Designing a minibinder for a MarR family regulator

The target is a MarR family DNA-binding transcriptional regulator from Marinilactibacillus.

Target sequence: MDPRGTIGFELRELSILLIRYIEKEKAINNLEDIQSLQAWTLGYLYKNQHKTIFQKDIEREFSIRKSTTSNLVKRMKKNGFIEEKKGTQSDKRLKQLVLTEKAIAQIQAFKPYVHRLEEKITENINPQEIEQFKETLAKIKANLSC

Starting binder: GEDESGELSEGELARILMLLSLDPERDLIEEIAELNPDDDDEDNREEARRAAERMVRWAERAWREEYGQ

Predicted complex (target, then binder):
Amino acid sequence: MDPRGTIGFELRELSILLIRYIEKEKAINNLEDIQSLQAWTLGYLYKNQHKTIFQKDIEREFSIRKSTTSNLVKRMKKNGFIEEKKGTQSDKRLKQLVLTEKAIAQIQAFKPYVHRLEEKITENINPQEIEQFKETLAKIKANLSC
Amino acid sequence: GEDESGELSEGELARILMLLSLDPERDLIEEIAELNPDDDDEDNREEARRAAERMVRWAERAWREEYGQ
């Protein structure tokens, strides 16, 4: 078997190149490294901004322990990403978690970066070739997911 | 100040989160250990594994629904 031409080898090389490019772009654009659990929690709160979200909802969403979540919430408050609001009259012990303007602005600041990344990946490649590549990738992902 | 810099689609959000978390399981192992420094390492790793799995499944679902697979 010639590993230079195998799909598995090529996918591994592409992932390494992509990771290196992403890390370089984050540094150049002064995009703060936000720890993964904080970033995903921000995303969860962002997509659910129109709902009342409590700490227990985060625990359930990510299947993480109460102690982990309590420490995470404390850290995110210290970093200025979330605030607590007191619960309703019916249950004042529950505290709603709400994104700060800082957090919303930081998540939204990644939007143009994500679009530029896609432009870089597809640069000088025929759109029909890109669409065919996406179709092939979907089939490969399906084979690996079963 | 308009929608172009504002609201993110679920697919855009999923992309951002995957870019912020290049290796979610590895990153979460370190982060959860920092959050729970006195807890057993295997318990922290299993928690990280479960959380990373849910994160990736959510992103894949959001991507599939927006882009058709």

All structures and binding outcomes here are computed, and none has been tested experimentally.

1. Binder Ala33 has no steady target contact, while Met55 rests against target Leu37, Trp40 and Phe62. Would you expect Ala33→Leu with Met55→Ile to destabilise the complex? Yes, it is likely destabilised. Leu33 finds no partner, Ile55 misses Leu37, and binder Ser21 loses its hydrogen bonds. Either mutation could be responsible, and neither is kept.

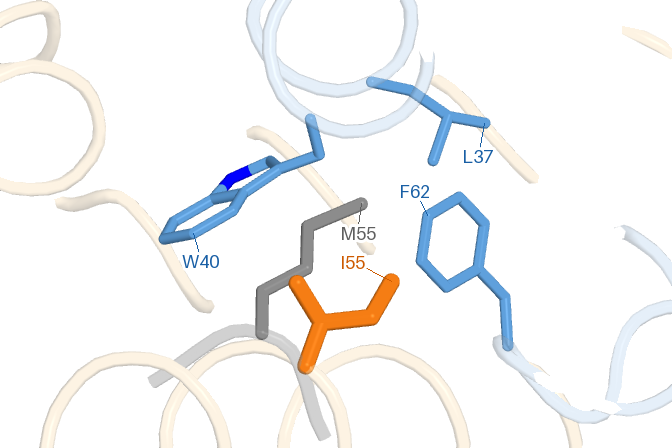
Met55→Ile beside target Leu37, Trp40 and Phe62, with the old side chain gray, the new one orange and target residues blue. The close-ups each come from a single predicted structure, whose polar contacts are dashed; the description keeps to bonds found in a majority of the models.

2. Binder Arg15 lies against target Val114. Suppose Arg15→His were present: would the binder be poorer? No, it is predicted to be better, and this becomes the best design so far. His15 keeps the same partner. A compact ring may suit that nonpolar spot, though the contacts offer no clear explanation.

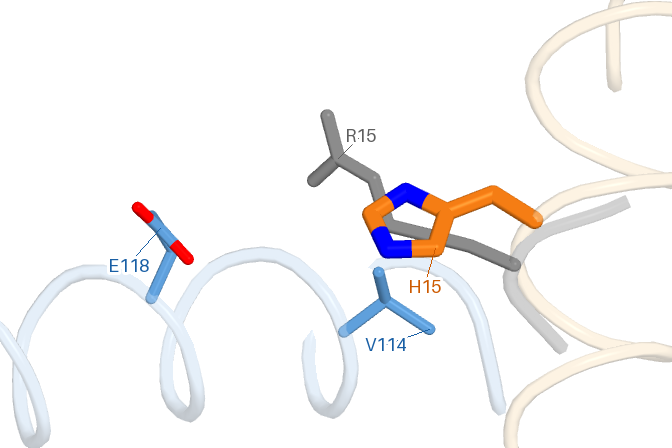
Arg15→His with target Val114 and Glu118.

3. Binder Ala51 only grazes target Phe62 and Ile64. Is Ala51→Trp harmful or helpful? Harmful, the prediction says, so alanine stays. Trp51 reaches target Leu37, Phe62, Ile64 and Leu72, but binder Glu31 and Arg54 lose hydrogen bonds to the target backbone. The bulky ring may crowd its neighbours.

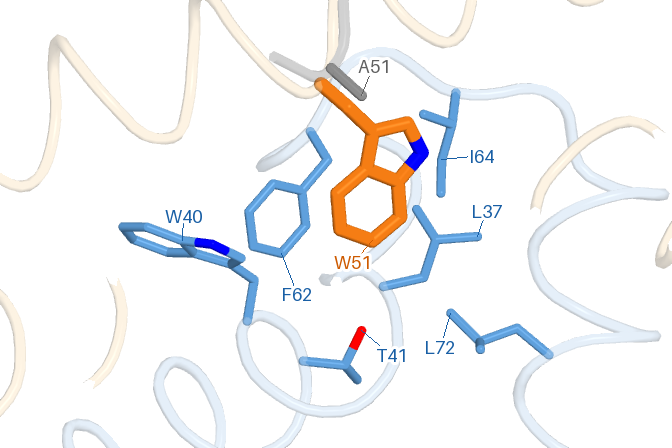
Ala51→Trp among target Leu37, Phe62, Ile64 and Leu72.

4. Binder Asp27 skims target Ser36, while Glu31 hydrogen-bonds to the backbone of target Ser36, Leu37 and Gln38. What verdict would you give Asp27→Phe with Glu31→Thr? Very unfavourable; predicted binding falls sharply and both are dropped. Phe27 meets target Ser36 and Trp40, but Thr31 makes none of glutamate's bonds. Its short reach is a plausible cause, though the mutations are not separated.

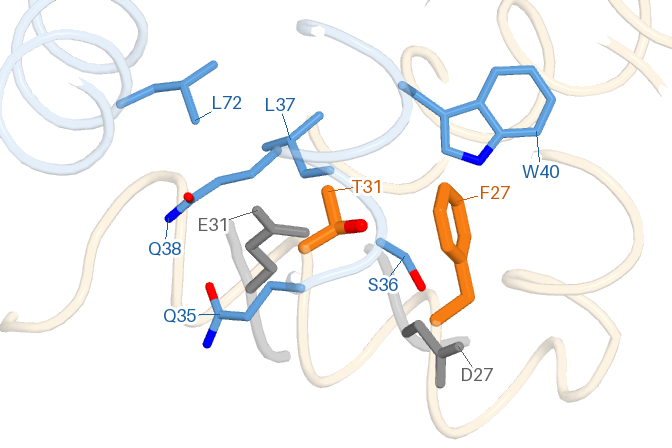
Asp27→Phe and Glu31→Thr near target Ser36, Leu37, Gln38 and Trp40.

5. Binder Leu8 touches target Tyr46, Ile107 and Lys111, and Leu35 touches target Asn71, Leu72 and Arg75. Is binding diminished with Leu8→Val and Leu35→Tyr? Yes, in the model, so neither is kept. Val8 retains its partners and Tyr35 adds hydrogen bonds to target Gln35 and Gln38. However, binder Glu34 loses its salt bridge to target Arg75, which may help offset those gains.

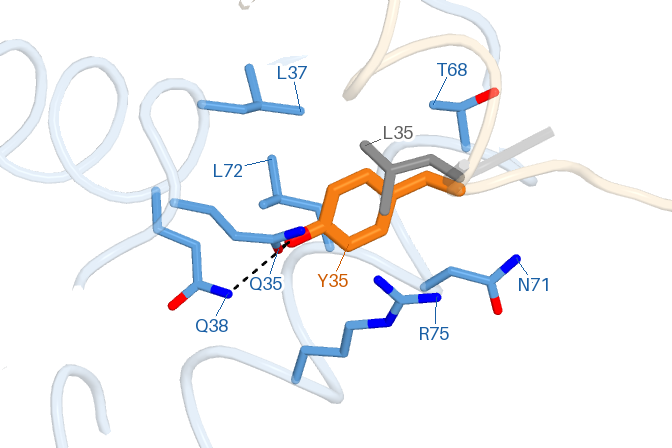
Leu35→Tyr with target Gln35, Gln38, Asn71, Leu72 and Arg75.

6. Binder Asp43 makes only glancing contact with target Arg65. After Asp43→Asn, how well does the binder bind? About as well as before, by prediction, and the mutation is not adopted. Asn43 is equally peripheral, so the charge here seems to matter little.

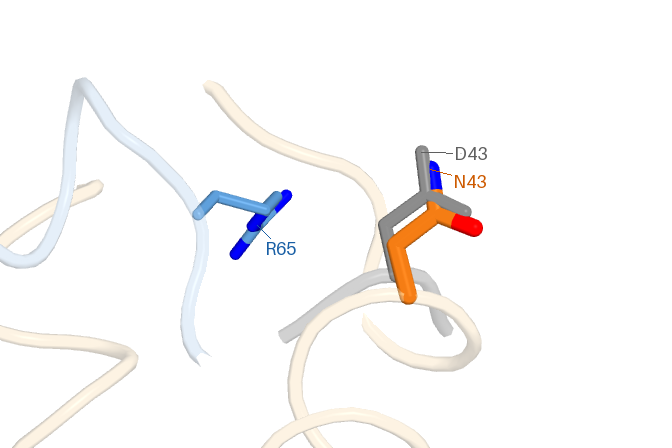
Asp43→Asn near target Arg65.

7. Binder Glu47 forms a salt bridge with target Arg65, hydrogen-bonds to its backbone and to Thr68, and touches Ile64. Would you expect Glu47→Trp to destabilise the complex? Yes, it is likely destabilised severely, so glutamate stays. Trp47 merely leans on Arg65. An uncharged ring apparently cannot replace a carboxylate's polar network.

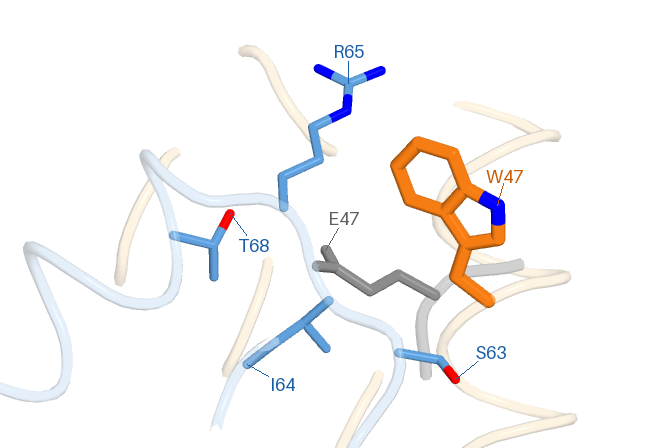
Glu47→Trp with target Ser63, Ile64, Arg65 and Thr68.

8. Binder Ser21 now just brushes target Ser36, and Met55 contacts target Leu37, Trp40 and Phe62. Suppose Ser21→Thr and Met55→Ile were present: would the binder be poorer? No, it is predicted to be better, and both join the best design so far. Thr21 hydrogen-bonds to target Trp40, binder Asp27 bonds to target Ser36, and Ile55 again misses Leu37. The new bonds may help, but neither mutation is tested alone.

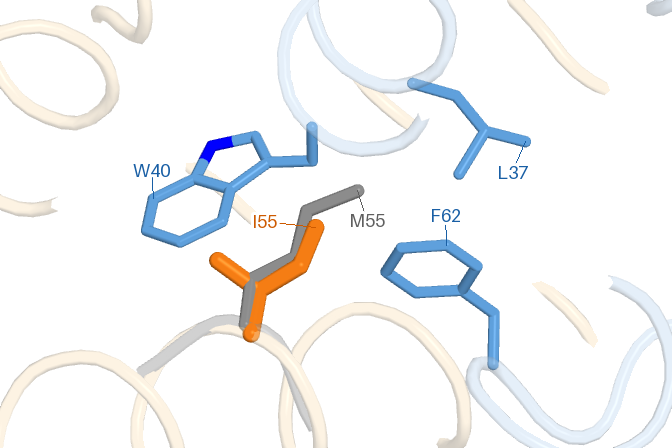
Met55→Ile with target Leu37, Trp40 and Phe62.

9. Binder Glu10 is in marginal contact with target Lys47. Is Glu10→Arg harmful or helpful? It is computed to be harmful and is discarded. Arg10 settles against Lys47, while binder Trp58 loses target Gly43, Tyr44 and Phe62. Bringing positive charges together may disturb this patch.

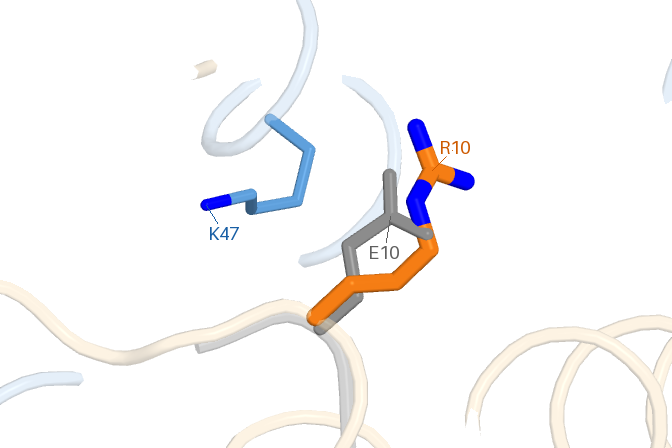
Glu10→Arg beside target Lys47.

10. Binder Glu31 grips the target backbone from Ser36 to Gln38, and Asp39 forms a salt bridge with target Arg65. What verdict would you give Glu31→Asn with Asp39→Tyr? Very unfavourable; predicted binding drops steeply and both are rejected. The binder shifts position, Asn31 bonds only to Ser36, and Tyr39 has no steady partner. Losing either acidic anchor could account for this.

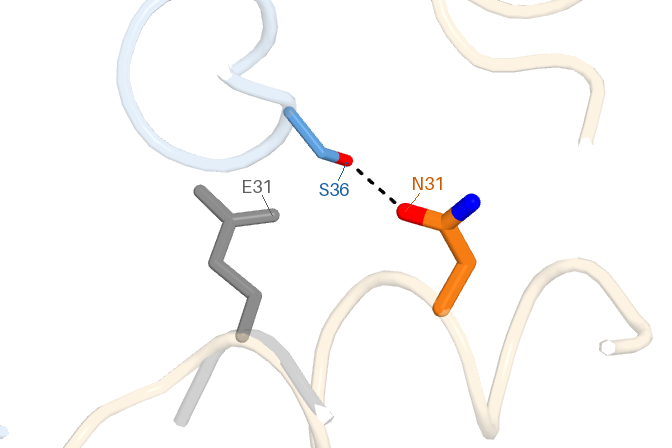
Glu31→Asn near target Ser36, with the old binder overlaid on the new pose.

11. Binder Trp58 spans target Trp40, Gly43, Tyr44, Lys47 and Phe62. Is binding diminished in the Trp58→Met variant? Yes, according to the prediction, so tryptophan stays. Met58 keeps Trp40 and Phe62 and adds target Glu61, but leaves the rest uncovered. This surface seems to need a broad ring.

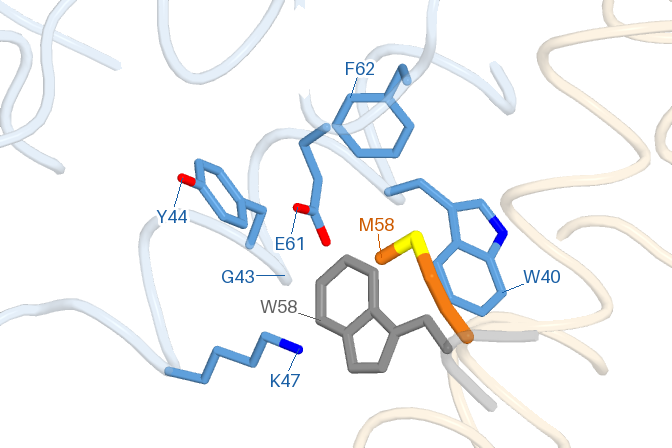
Trp58→Met among target Trp40, Gly43, Tyr44, Lys47, Glu61 and Phe62.

12. Binder Gly1 scarcely reaches target His50. After Gly1→Arg, how well does the binder bind? Probably about as well as before, in the model, and the best design so far is unchanged. Arg1 makes no lasting contact, suggesting that this chain end contributes little.

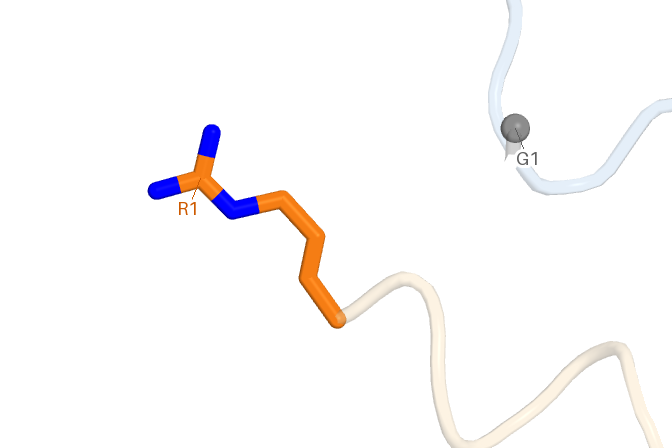
Gly1→Arg, with the old binder overlaid on the new pose and no target residue near enough to draw.

13. Binder Ile16 nestles against target Ile107, Phe110 and Val114. Would you expect Ile16→Ser to destabilise the complex? Yes, it is likely destabilised, so isoleucine remains. Ser16 reaches only Phe110. A small polar side chain presumably leaves this hydrophobic patch underfilled.

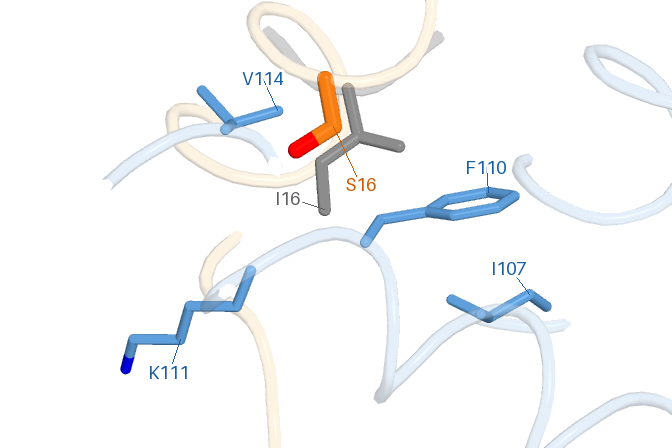
Ile16→Ser with target Ile107, Phe110, Lys111 and Val114.

14. Binder Leu8 contacts target Tyr46, Ile107, Gln108 and Lys111. Suppose Leu8→Val were present alone: would the binder be poorer? Yes, it is predicted to be, so leucine stays. Val8 keeps the backbone hydrogen bond to Tyr46 but misses Ile107. Since it does reach Ile107 in step 5, a generally looser fit is a safer inference than that particular loss.

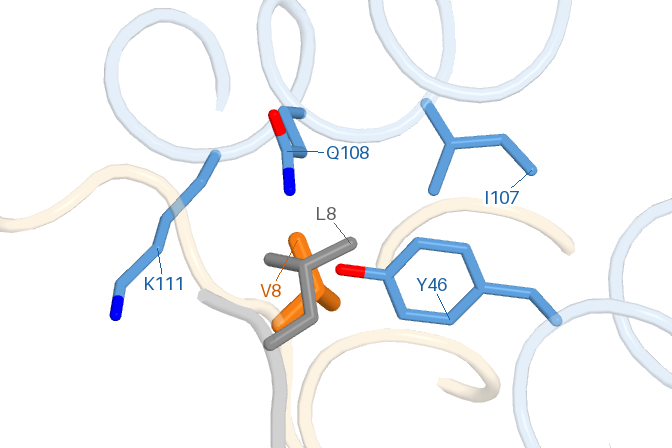
Leu8→Val with target Tyr46, Ile107, Gln108 and Lys111.

15. Binder Glu12 forms a salt bridge with target Lys111, and Leu13 sits against target Gly43 and Tyr46. Is Glu12→Gln with Leu13→Tyr harmful or helpful? Very harmful in the model, and both are dropped. Gln12 loses its partner, Tyr13 turns toward target Ala39 and Phe110, and binder Leu8 lets go of Tyr46. Lost charge, added bulk or both may be responsible.

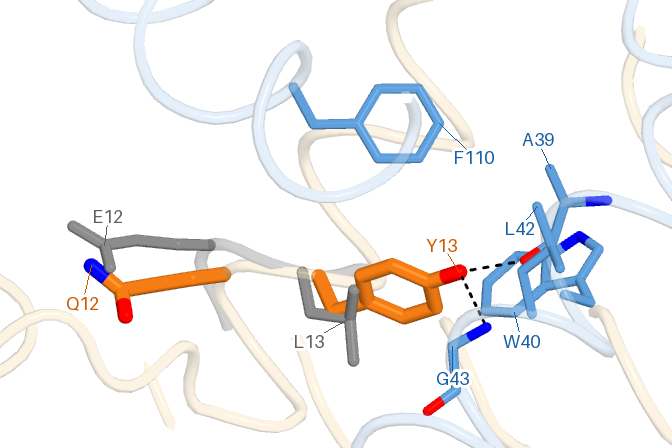
Glu12→Gln and Leu13→Tyr near target Ala39, Gly43 and Phe110, with the old binder overlaid on the new pose.

16. Binder Met18 rests on target Trp40. What verdict would you give Met18→Trp? Favourable; predicted binding rises and the mutation is kept. Yet Trp18 hardly meets Trp40, so the contacts do not explain the gain.

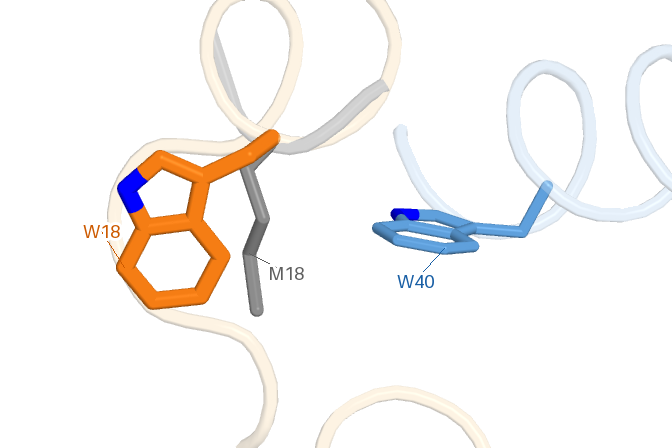
Met18→Trp beside target Trp40.

The best design overall carries Arg15→His, Met18→Trp, Ser21→Thr and Met55→Ile. It has a confidently modelled interface and is predicted to bind far better than the starting binder.

Final binder: GEDESGELSEGELAHILWLLTLDPERDLIEEIAELNPDDDDEDNREEARRAAERIVRWAERAWREEYGQ

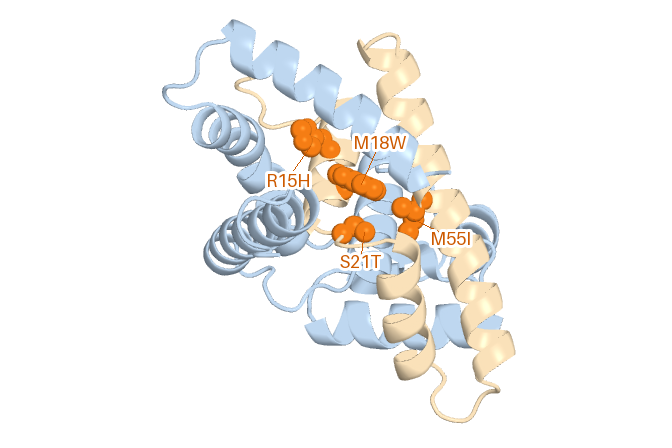
The final complex, with the target pale blue, the binder pale orange and side chains that differ from the start as orange spheres.

The predictions favour a binder that combines fitted hydrophobic side chains with acidic anchors. Binder Leu8 and Ile16 cover the target surface around Tyr46, Ile107 and Phe110, and the broad ring of binder Trp58 spans target Trp40, Tyr44 and Phe62. Binder Glu47 holds target Arg65 and Thr68. Results from paired mutations also support keeping binder Glu31 for the target backbone at Ser36 to Gln38 and, more tentatively, binder Glu12 and Asp39 for target Lys111 and Arg65.

The predictions also favour binder His15, Trp18 and the pairing of Thr21 with Ile55, for less certain reasons. They weigh against shrinking binder positions 8, 16 or 58, putting tryptophan at 47 or 51, and placing arginine at 10 beside target Lys47. Extra contacts appear to be of little use when they cost the existing polar bonds.